# A nanobody against a Kitasatospora DUF7674 protein

The starting design was a nanobody (VHH) modelled against a mostly helical surface of a DUF7674 family protein from Kitasatospora, which it met with all three CDR loops and part of its framework. All structures and binding outcomes here were computed, and none was checked by experiment.

Target sequence: MSRPDWVERLFSVDPILGEDDADLGITLLLARIGTNFSSNIHSIPRESQREILGIAEEVLESGDEEEKAAIATGFLEEILKAWDEGFDLKSLWEFVGPRSRSFCLDWNEFSGVASPEWMHQGQ

Starting nanobody: EVQLVESGGGLVQAGGSLRLSCAASGSISKIYAMGWYRQAPGKQRVVVASIFVNGITDYSNSVKGRFTISRDNAKNTVYLQMNSLKPEDTAVYYCWLRTGRRADYWGQGTQVTVSS

Structure prediction before any mutation:
């Protein structure tokens, strides 16, 4: 089964995001990408950080249900997990699009985690 | 803590079916995801299927269309219906569960053997 074009676009932004693994479902593939992104954030140029989060937002806007789940449940949940462990999401927040921000706020509420004031700003 | 108990493994001929169950017990907070991994002899443990709190399911490409993951929230139990089994599905199958935003638990595994 081939991946949507945006998956290949995502991998092409920076090799540190890893490589496709044909045996993974798309949601867990995007969770791996989320882990690689957050764990190696300082090795990724700011413009690439913007591009990666821009692709995520595009998928939340116009992807099908499976694609949206890969971004929300796979990629964004891993970033929020990393944030729980000290990842500097605040510095990244200006690149996080409005649909992505809404998911983060909803997931925090669902999870019983308080959203700091800066997560509400810029909406 | 959380304990996971798998059941339903066994020996089956190719083309057959099995249904795995995994019951979670103990001090269980909100379940965020449950799923199955498998490990064939001499290979790394790999994901088979996952089901998330929002109902989204995810499958490895090798099992998509043949395996179905489902859950019973009242029993904290996840199931794996395995149809059209092939010899390459032979492995120890491990139940997996995520509680909270960071806590993962693993079962001890159940053997599935598919003879040709």
């Amino acid at each position: 089964m081939s991946r949507p074009d945006w998956v290949e676009r995502l991998f092409s932004v920076d090799p540190i995001l890893g490589e496709d693994d044909a045996d993974l479902g798309i949601t867990l593939l995007l969770a791996r990408i989320g882990t690689n992104f957050s764990s190696n954030i300082h090795s990724i140029p700011r413009e690439s950080q913007r591009e990666i989060l821009g692709i995520a937002e595009e998928v939340l806007e116009s992807g099908d249900e499976e694609e949206k789940a890969a971004i929300a449940t796979g990629f964004l949940e891993e970033i929020l997990k990393a944030w729980d462990e000290g990842f500097d999401l605040k510095s990244l927040w200006e690149f996080v699009g409005p649909r992505s921000r809404s998911f983060c706020l909803d997931w925090n509420e669902f999870s019983g985690v308080a959203s700091p004031e800066w997560m509400h700003q810029g909406q | 803590e959380v304990q996971l108990v798998e059941s339903g493994g066994g020996l089956v001929q190719a083309g057959g079916s099995l249904r795995l169950s995994c019951a979670a017990s103990g001090s269980i907070s909100k379940i965020y995801a449950m799923g199955w991994y498998r490990q064939a002899p001499g290979k790394q443990r790999v994901v088979v299927a996952s089901i998330f709190v929002n109902g989204i399911t995810d499958y490895s490409n090798s099992v998509k269309g043949r395996f179905t993951i489902s859950r019973d929230n009242a029993k904290n139990t996840v199931y794996l219906q395995m149809n059209s089994l092939k010899p390459e599905d032979t492995a120890v199958y491990y139940c997996w569960l995520r509680t909270g935003r960071r806590a993962d638990y693993w079962g001890q595994g159940t053997q599935v053997t598919v003879s040709s």

Residues are numbered sequentially along each chain, without an antibody numbering scheme. In CDR1, K30 and Y32 lay against a target patch formed by W107, F110 and S111. In CDR2, F52 rested on target T27 and T73, while D58 hydrogen-bonded to the target backbone at T27 and L28. Framework residues S60 and N61 met the target loop around D23. From CDR3, R101 reached target D84 and N108.

Each variant was built on the baseline, meaning the best design so far, and compared with it. All swaps were in the nanobody.

## CDR2 and the arginines of CDR3

With I56V+D58N+R98K, predicted affinity fell sharply. I56 had touched target A69, D58 had bonded to the target backbone, and R98 had sat near the like charge of target K81. The variant had no reliable pose, so its new contacts were unknown. Asparagine lacks aspartate's charge and may have held the backbone less well, but any of the swaps could have contributed.

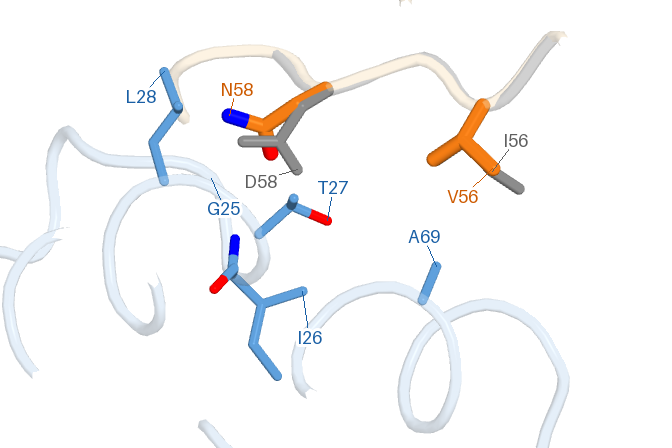
D58N and I56V laid onto the baseline pose, with old side chains gray, new ones orange, and target G25, I26, T27, L28 and A69 blue. Throughout, dashed lines are the polar contacts of just the one model drawn; the text goes by what most predictions agree on, which may be fewer bonds.

F52S+R101I also brought a large fall in predicted affinity, and the complex could not be modelled with confidence. Serine removed the ring that had covered target T27 and T73. Isoleucine could supply neither arginine's salt bridge to target D84 nor its hydrogen bonds to target N108 and the L80 backbone.

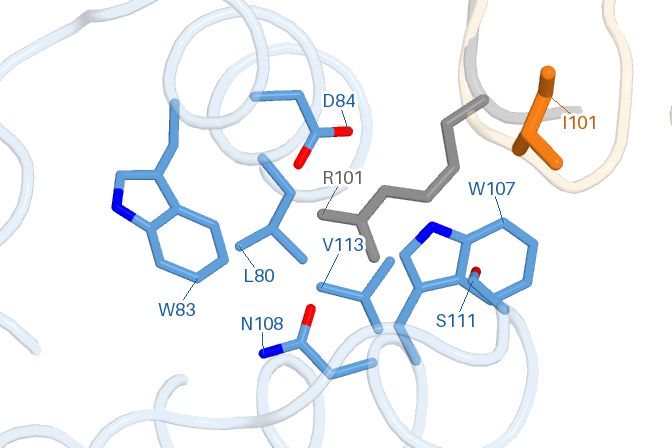
R101I among target L80, D84, N108, S111 and V113.

Predicted affinity dropped steeply for Y32V+I56V+R101Y, which had no dependable placement. Y32 had packed against target W107 and hydrogen-bonded to S111, a combination that small, nonpolar valine was unlikely to match. Tyrosine at 101 kept bulk but offered no positive charge to target D84.

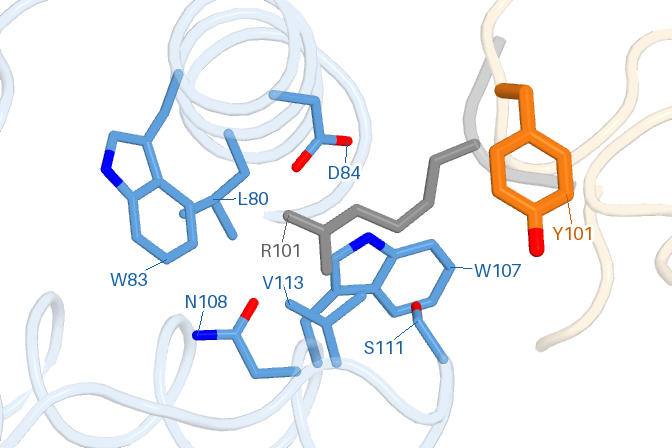
R101Y overlaid on the baseline pose near target D84, N108 and V113.

N54S+I56V+R102I raised predicted affinity greatly. S54 only grazed target T73, giving up asparagine's hydrogen bond, and V56 still touched target A69. Where R102 had rested on target E85, I102 lay against both K81 and E85. Removing a positive charge near a lysine, while packing along the carbon stems of these side chains, was a plausible benefit, though no swap was isolated.

Elsewhere, N61 and S62 gained backbone hydrogen bonds to target D23, while N61 lost its packing on target A22 and D58 its bond to target L28. All three swaps were carried forward as the new baseline.

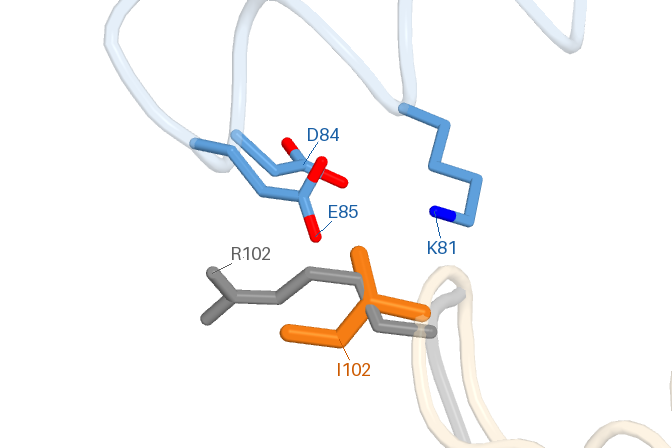
R102I beside target K81, D84 and E85.

## CDR1, CDR3 and the surface around target F110

K30A+S50T+R101D sent predicted affinity far below that baseline and left the pose uncertain. K30 had packed against target F110 and bonded to its backbone, whereas S50 had only brushed target L28. The clearest chemical suspect was R101D, which would put a negative charge opposite target D84.

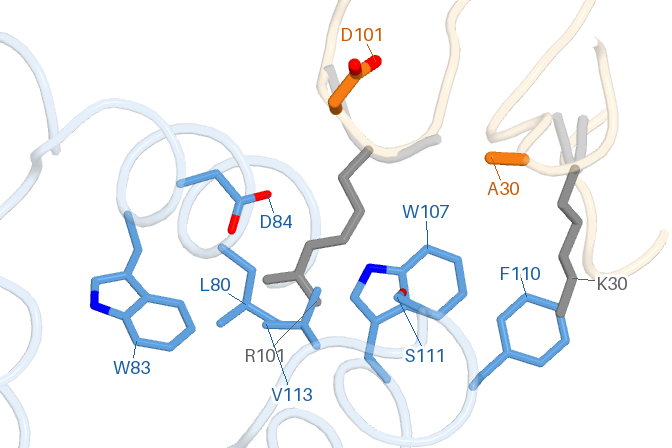
R101D and K30A placed on the baseline pose, with target D84, W107, F110 and S111.

For K30I+R101K, the fall in predicted affinity was again large, and no trustworthy complex emerged. Isoleucine could not keep the side-chain hydrogen bond to target F110. Lysine preserved the charge at 101, but lacked the broad guanidinium group with which arginine had engaged both target D84 and N108. Charge alone may have been insufficient there.

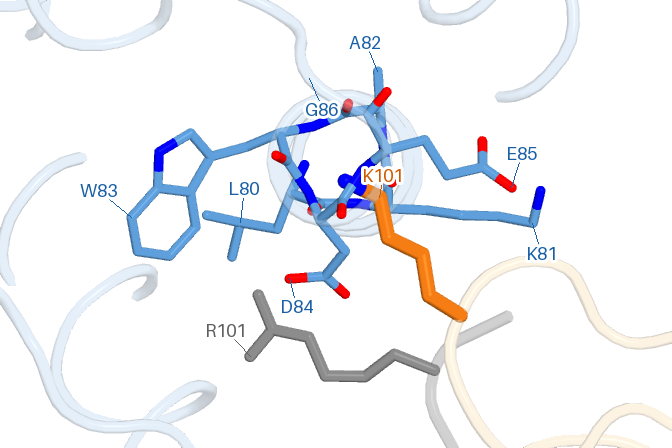
R101K superimposed on the baseline pose beside target L80 through G86.

K30R+Y32K+D58G lowered predicted affinity heavily, with no clear binding arrangement. Position 30 stayed positive, but the variant gave up both the ring against target W107, F110 and S111 and the carboxylate bonded to target T27. Glycine may also have loosened CDR2.

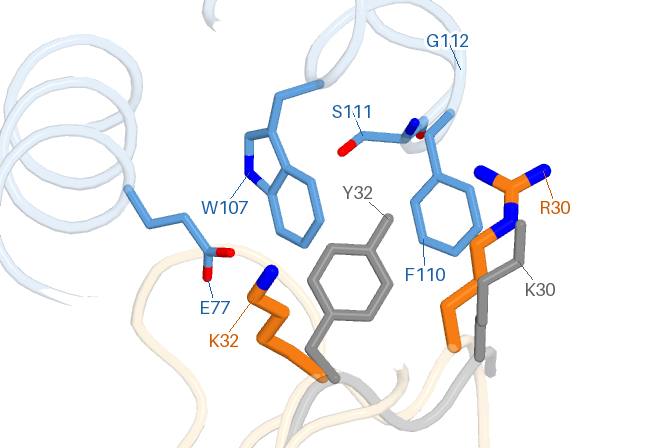
Y32K and K30R laid onto the baseline pose near target E77, W107, F110 and S111.

A steep loss of predicted affinity followed D58W+R101N+I102W. With no reliable pose, only the old contacts offered clues. Tryptophan may have been too large for D58's place against target G25, T27 and L28, and asparagine could not form the salt bridge to target D84. The effect of a ring beside target K81 and E85 could not be separated from these changes.

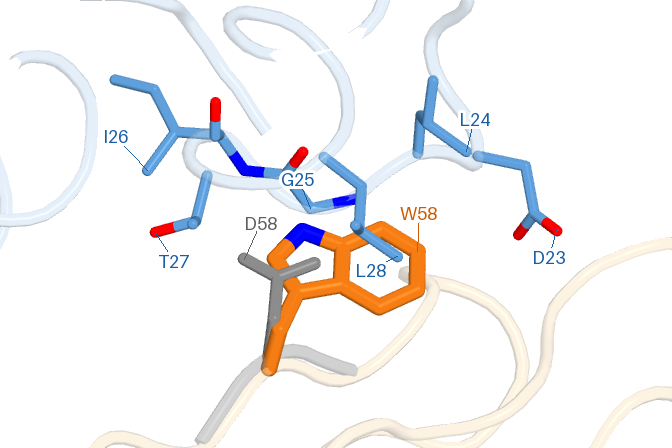
D58W overlaid on the baseline pose along target D23 through L28.

Predicted affinity fell far with S54T+R101I, and the placement was again unresolved. Threonine added just a methyl group at a position that had scarcely reached target T73. Losing R101's bonds to target D84 and N108 seemed the likelier cause, in keeping with the earlier replacements of that arginine.

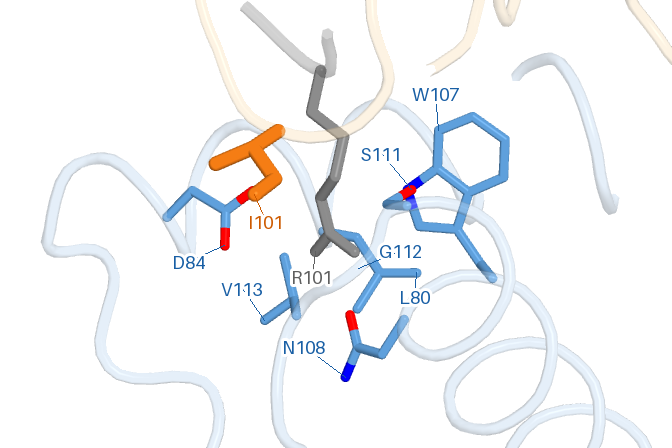
R101I with target D84, N108, S111 and V113.

## Around target T73, K81 and W107

S54T+R98Y cut predicted affinity severely and yielded no convincing pose. In this baseline, R98 formed a salt bridge with target E78 and packed against target K81 despite their like charges. Tyrosine would relieve that repulsion but sacrifice the bridge, possibly a poor trade. Because S54T appeared in both this variant and the previous one, it could not be cleared either.

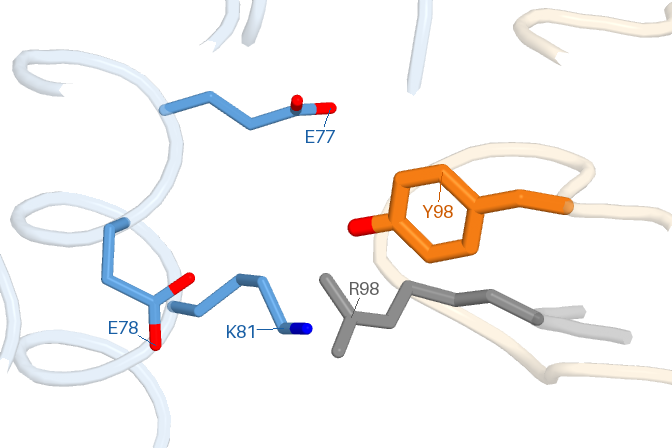
R98Y near target E77, E78 and K81.

With Y32F+F52N, predicted affinity plunged and the new contacts could not be assigned. Phenylalanine kept a ring at 32 but lacked the hydroxyl for bonding to target S111. Asparagine at 52 replaced a broad nonpolar face against target T27 and T73 with a small polar group. Either loss might have mattered.

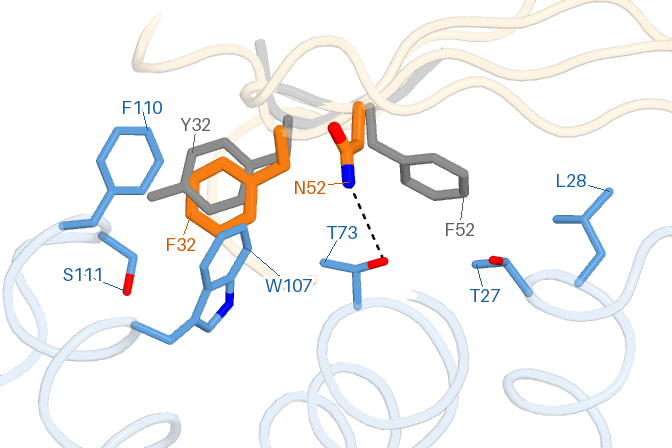
Y32F and F52N with target T27, T73, W107, F110 and S111.

V56G+Y59N+R98G produced another large drop in predicted affinity, without a settled pose. The glycines removed side chains that had met target A69, E78 and K81, and probably made both loops more flexible. Y59 had bonded to target G25 through its backbone, which asparagine could in principle still do.

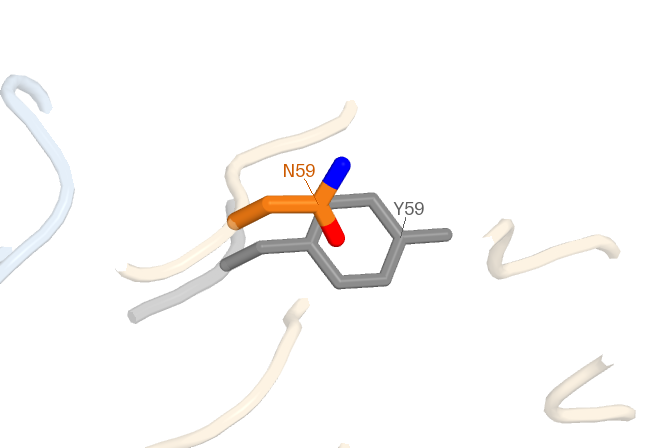
Y59N, with no target residue close enough to be drawn.

Predicted affinity fell with K30F+S50I+I102Y, though less drastically. F30 still packed against target F110 but lost lysine's bond to its backbone, and I50 made fuller contact with target L28. Y102 bonded to the backbone of target E77 and lay on K81 and D84 instead of K81 and E85. D58 regained its bond to target L28, and target S111 gained a hydrogen bond from R101 while losing the one from Y32. These mixed changes did not clearly explain the fall.

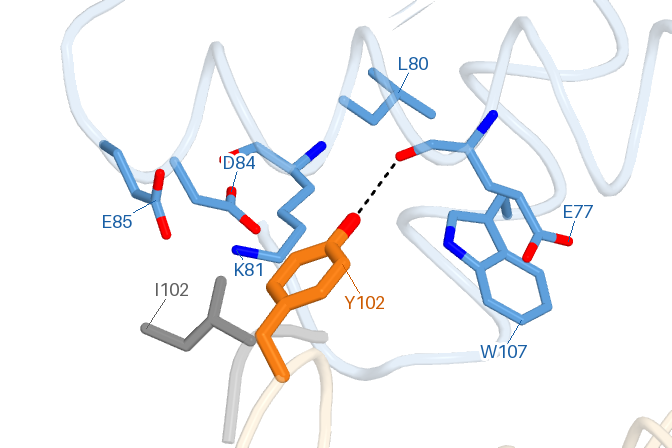
I102Y among target E77, K81, D84 and E85.

Predicted affinity rose with K30I+S54K. I30 lost the backbone hydrogen bond and barely reached target F110. Position 54, however, went from skimming target T73 to packing against target W107 and F110, and R101 added a hydrogen bond to target S111. Lysine's long carbon chain and positive tip suit aromatic faces, so K54 plausibly outweighed the loss at 30, although the swaps were not tested apart. Both entered the baseline. That K30I was tolerated here also pointed toward R101K as the trouble in their earlier pairing.

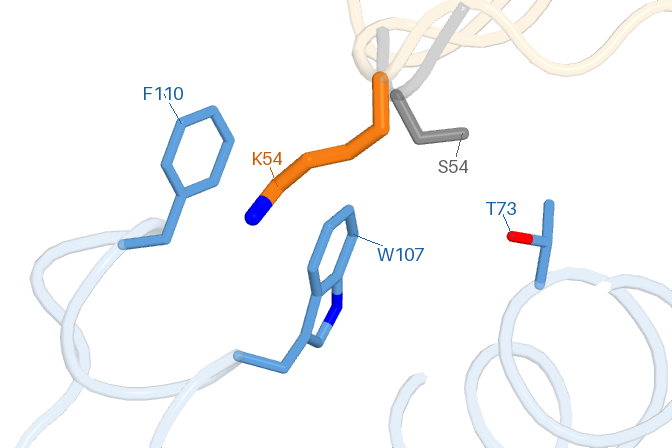
S54K beside target T73, W107 and F110.

## The aromatic contacts and target G25 to L28

Against the updated baseline, Y32L+K54V+D58S showed a sharp fall in predicted affinity and no credible pose. Two side chains covering target W107 and F110 were shortened together. Serine also removed the carboxylate of D58, which in this baseline bonded to the backbone of target I26 and T27.

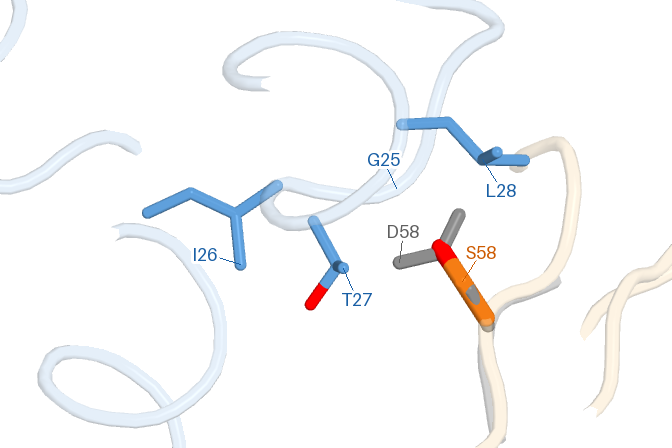
D58S next to target G25, I26, T27 and L28.

Y32L+F52Y+I102F lowered predicted affinity greatly, although its contacts could be read. L32 kept target W107 but lost F110 and S111, including the hydrogen bond. Y52 retained the packing on target T27 and T73, and F102 exchanged target E85 for L80 while keeping K81 and D84.

Elsewhere, R98 lost its salt bridge to target E78 and V56 left target A69. R101 shifted its packing from target S111 to D84, and D58 gained a bond to the backbone of target L28. The reduced coverage at 32 and the broken bridge were reasonable explanations for the fall.

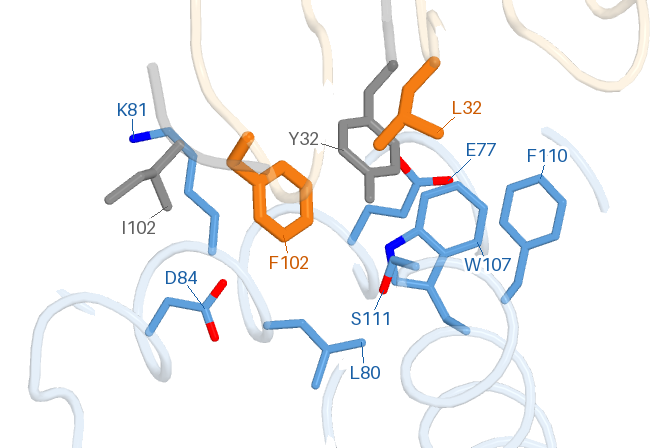
I102F and Y32L with target L80, K81, D84, W107, F110 and S111.

Much predicted affinity was lost with F52Y+D58N+R101S, for which the binding geometry was uncertain. Position 52 stayed aromatic, but the other swaps neutralized the charges facing the target backbone at I26 and T27 and the side chain of target D84. Neutral polar groups appeared to be poor substitutes.

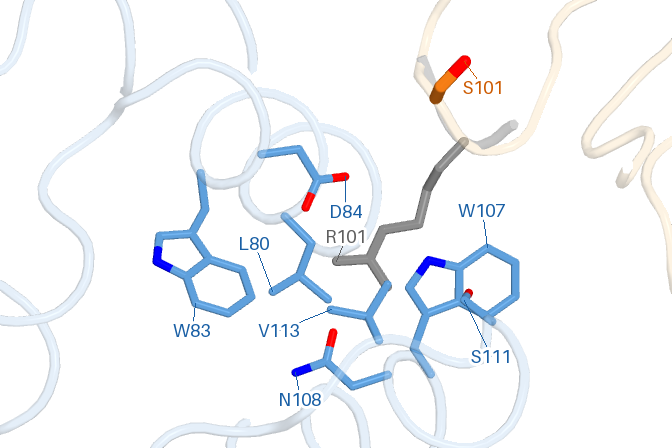
R101S placed on the baseline pose near target D84, N108, S111 and V113.

S50I+D58L+I102N drove predicted affinity far down and gave no reliable complex. Since I50 had earlier been compatible with a defined pose, suspicion fell more on its companions. The leucine side chain could not accept hydrogen bonds from the target backbone, and asparagine offered less nonpolar surface to target K81, D84 and E85.

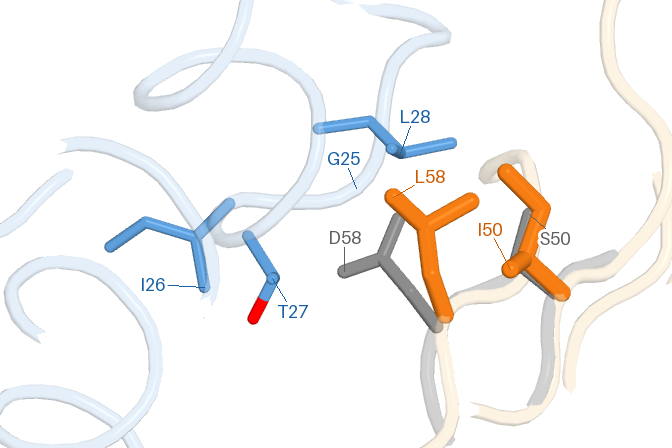
D58L and S50I superimposed on the baseline pose beside target G25 through L28.

With V56Y+D58S, predicted affinity fell steeply and the nanobody could not be placed confidently. Tyrosine may have crowded target A69, where valine had fitted, and serine was probably too short to reproduce aspartate's bonds to target I26 and T27.

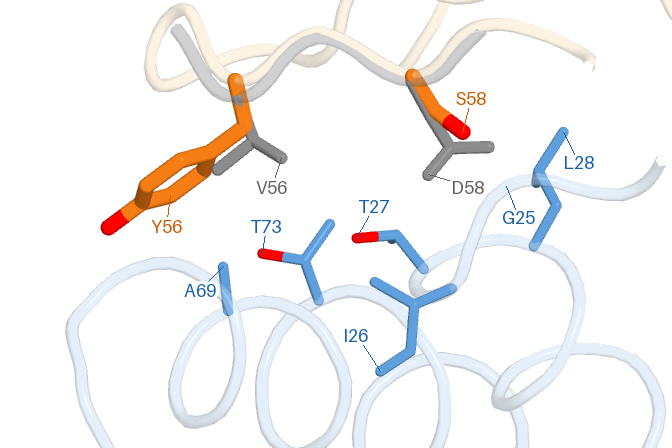
D58S and V56Y laid onto the baseline pose with target I26, T27, A69 and T73.

## The whole interface

The best design came from the K30I+S54K variant and carried K30I+N54K+I56V+R102I relative to the start. Its predicted affinity was far higher than the starting nanobody's, and its interface was modelled with confidence.

Final nanobody: EVQLVESGGGLVQAGGSLRLSCAASGSISIIYAMGWYRQAPGKQRVVVASIFVKGVTDYSNSVKGRFTISRDNAKNTVYLQMNSLKPEDTAVYYCWLRTGRIADYWGQGTQVTVSS

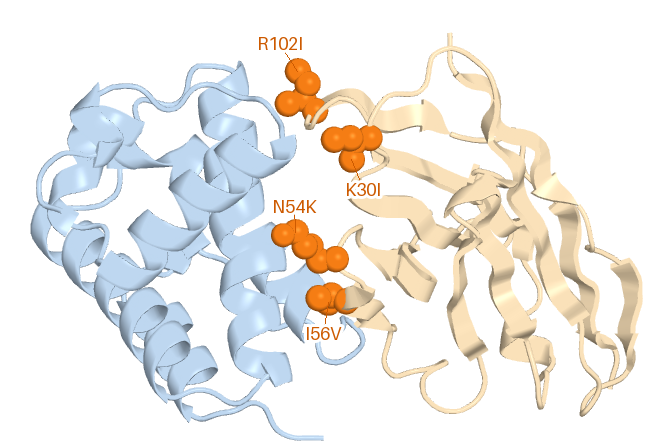
The final complex, with the target pale blue, the nanobody pale orange, and side chains that differ from the start as orange spheres.

The predictions favored keeping three charged anchors: aspartate at 58 for the target backbone at I26 and T27, arginine at 98 for target E78, and arginine at 101 for target D84, N108 and S111. They also favored tyrosine at 32, which combined packing on target W107 and F110 with a bond to S111, and phenylalanine at 52 over target T27 and T73. Every variant altering one of these fell far in predicted affinity, though always with other swaps present. V53 and the framework contacts around target D23 and L28 went untested.

Around those anchors, the predictions favored lysine at 54 against the target's aromatic patch, compact valine at 56 beside target A69, and nonpolar isoleucine at 102 along target K81, D84 and E85. Position 30 could do without its hydrogen bond. They argued against neutralizing or shortening the anchors, even by conservative swaps, and against removing the rings at 32 and 52, and they gave no support for bulky aromatics at 56 or 102.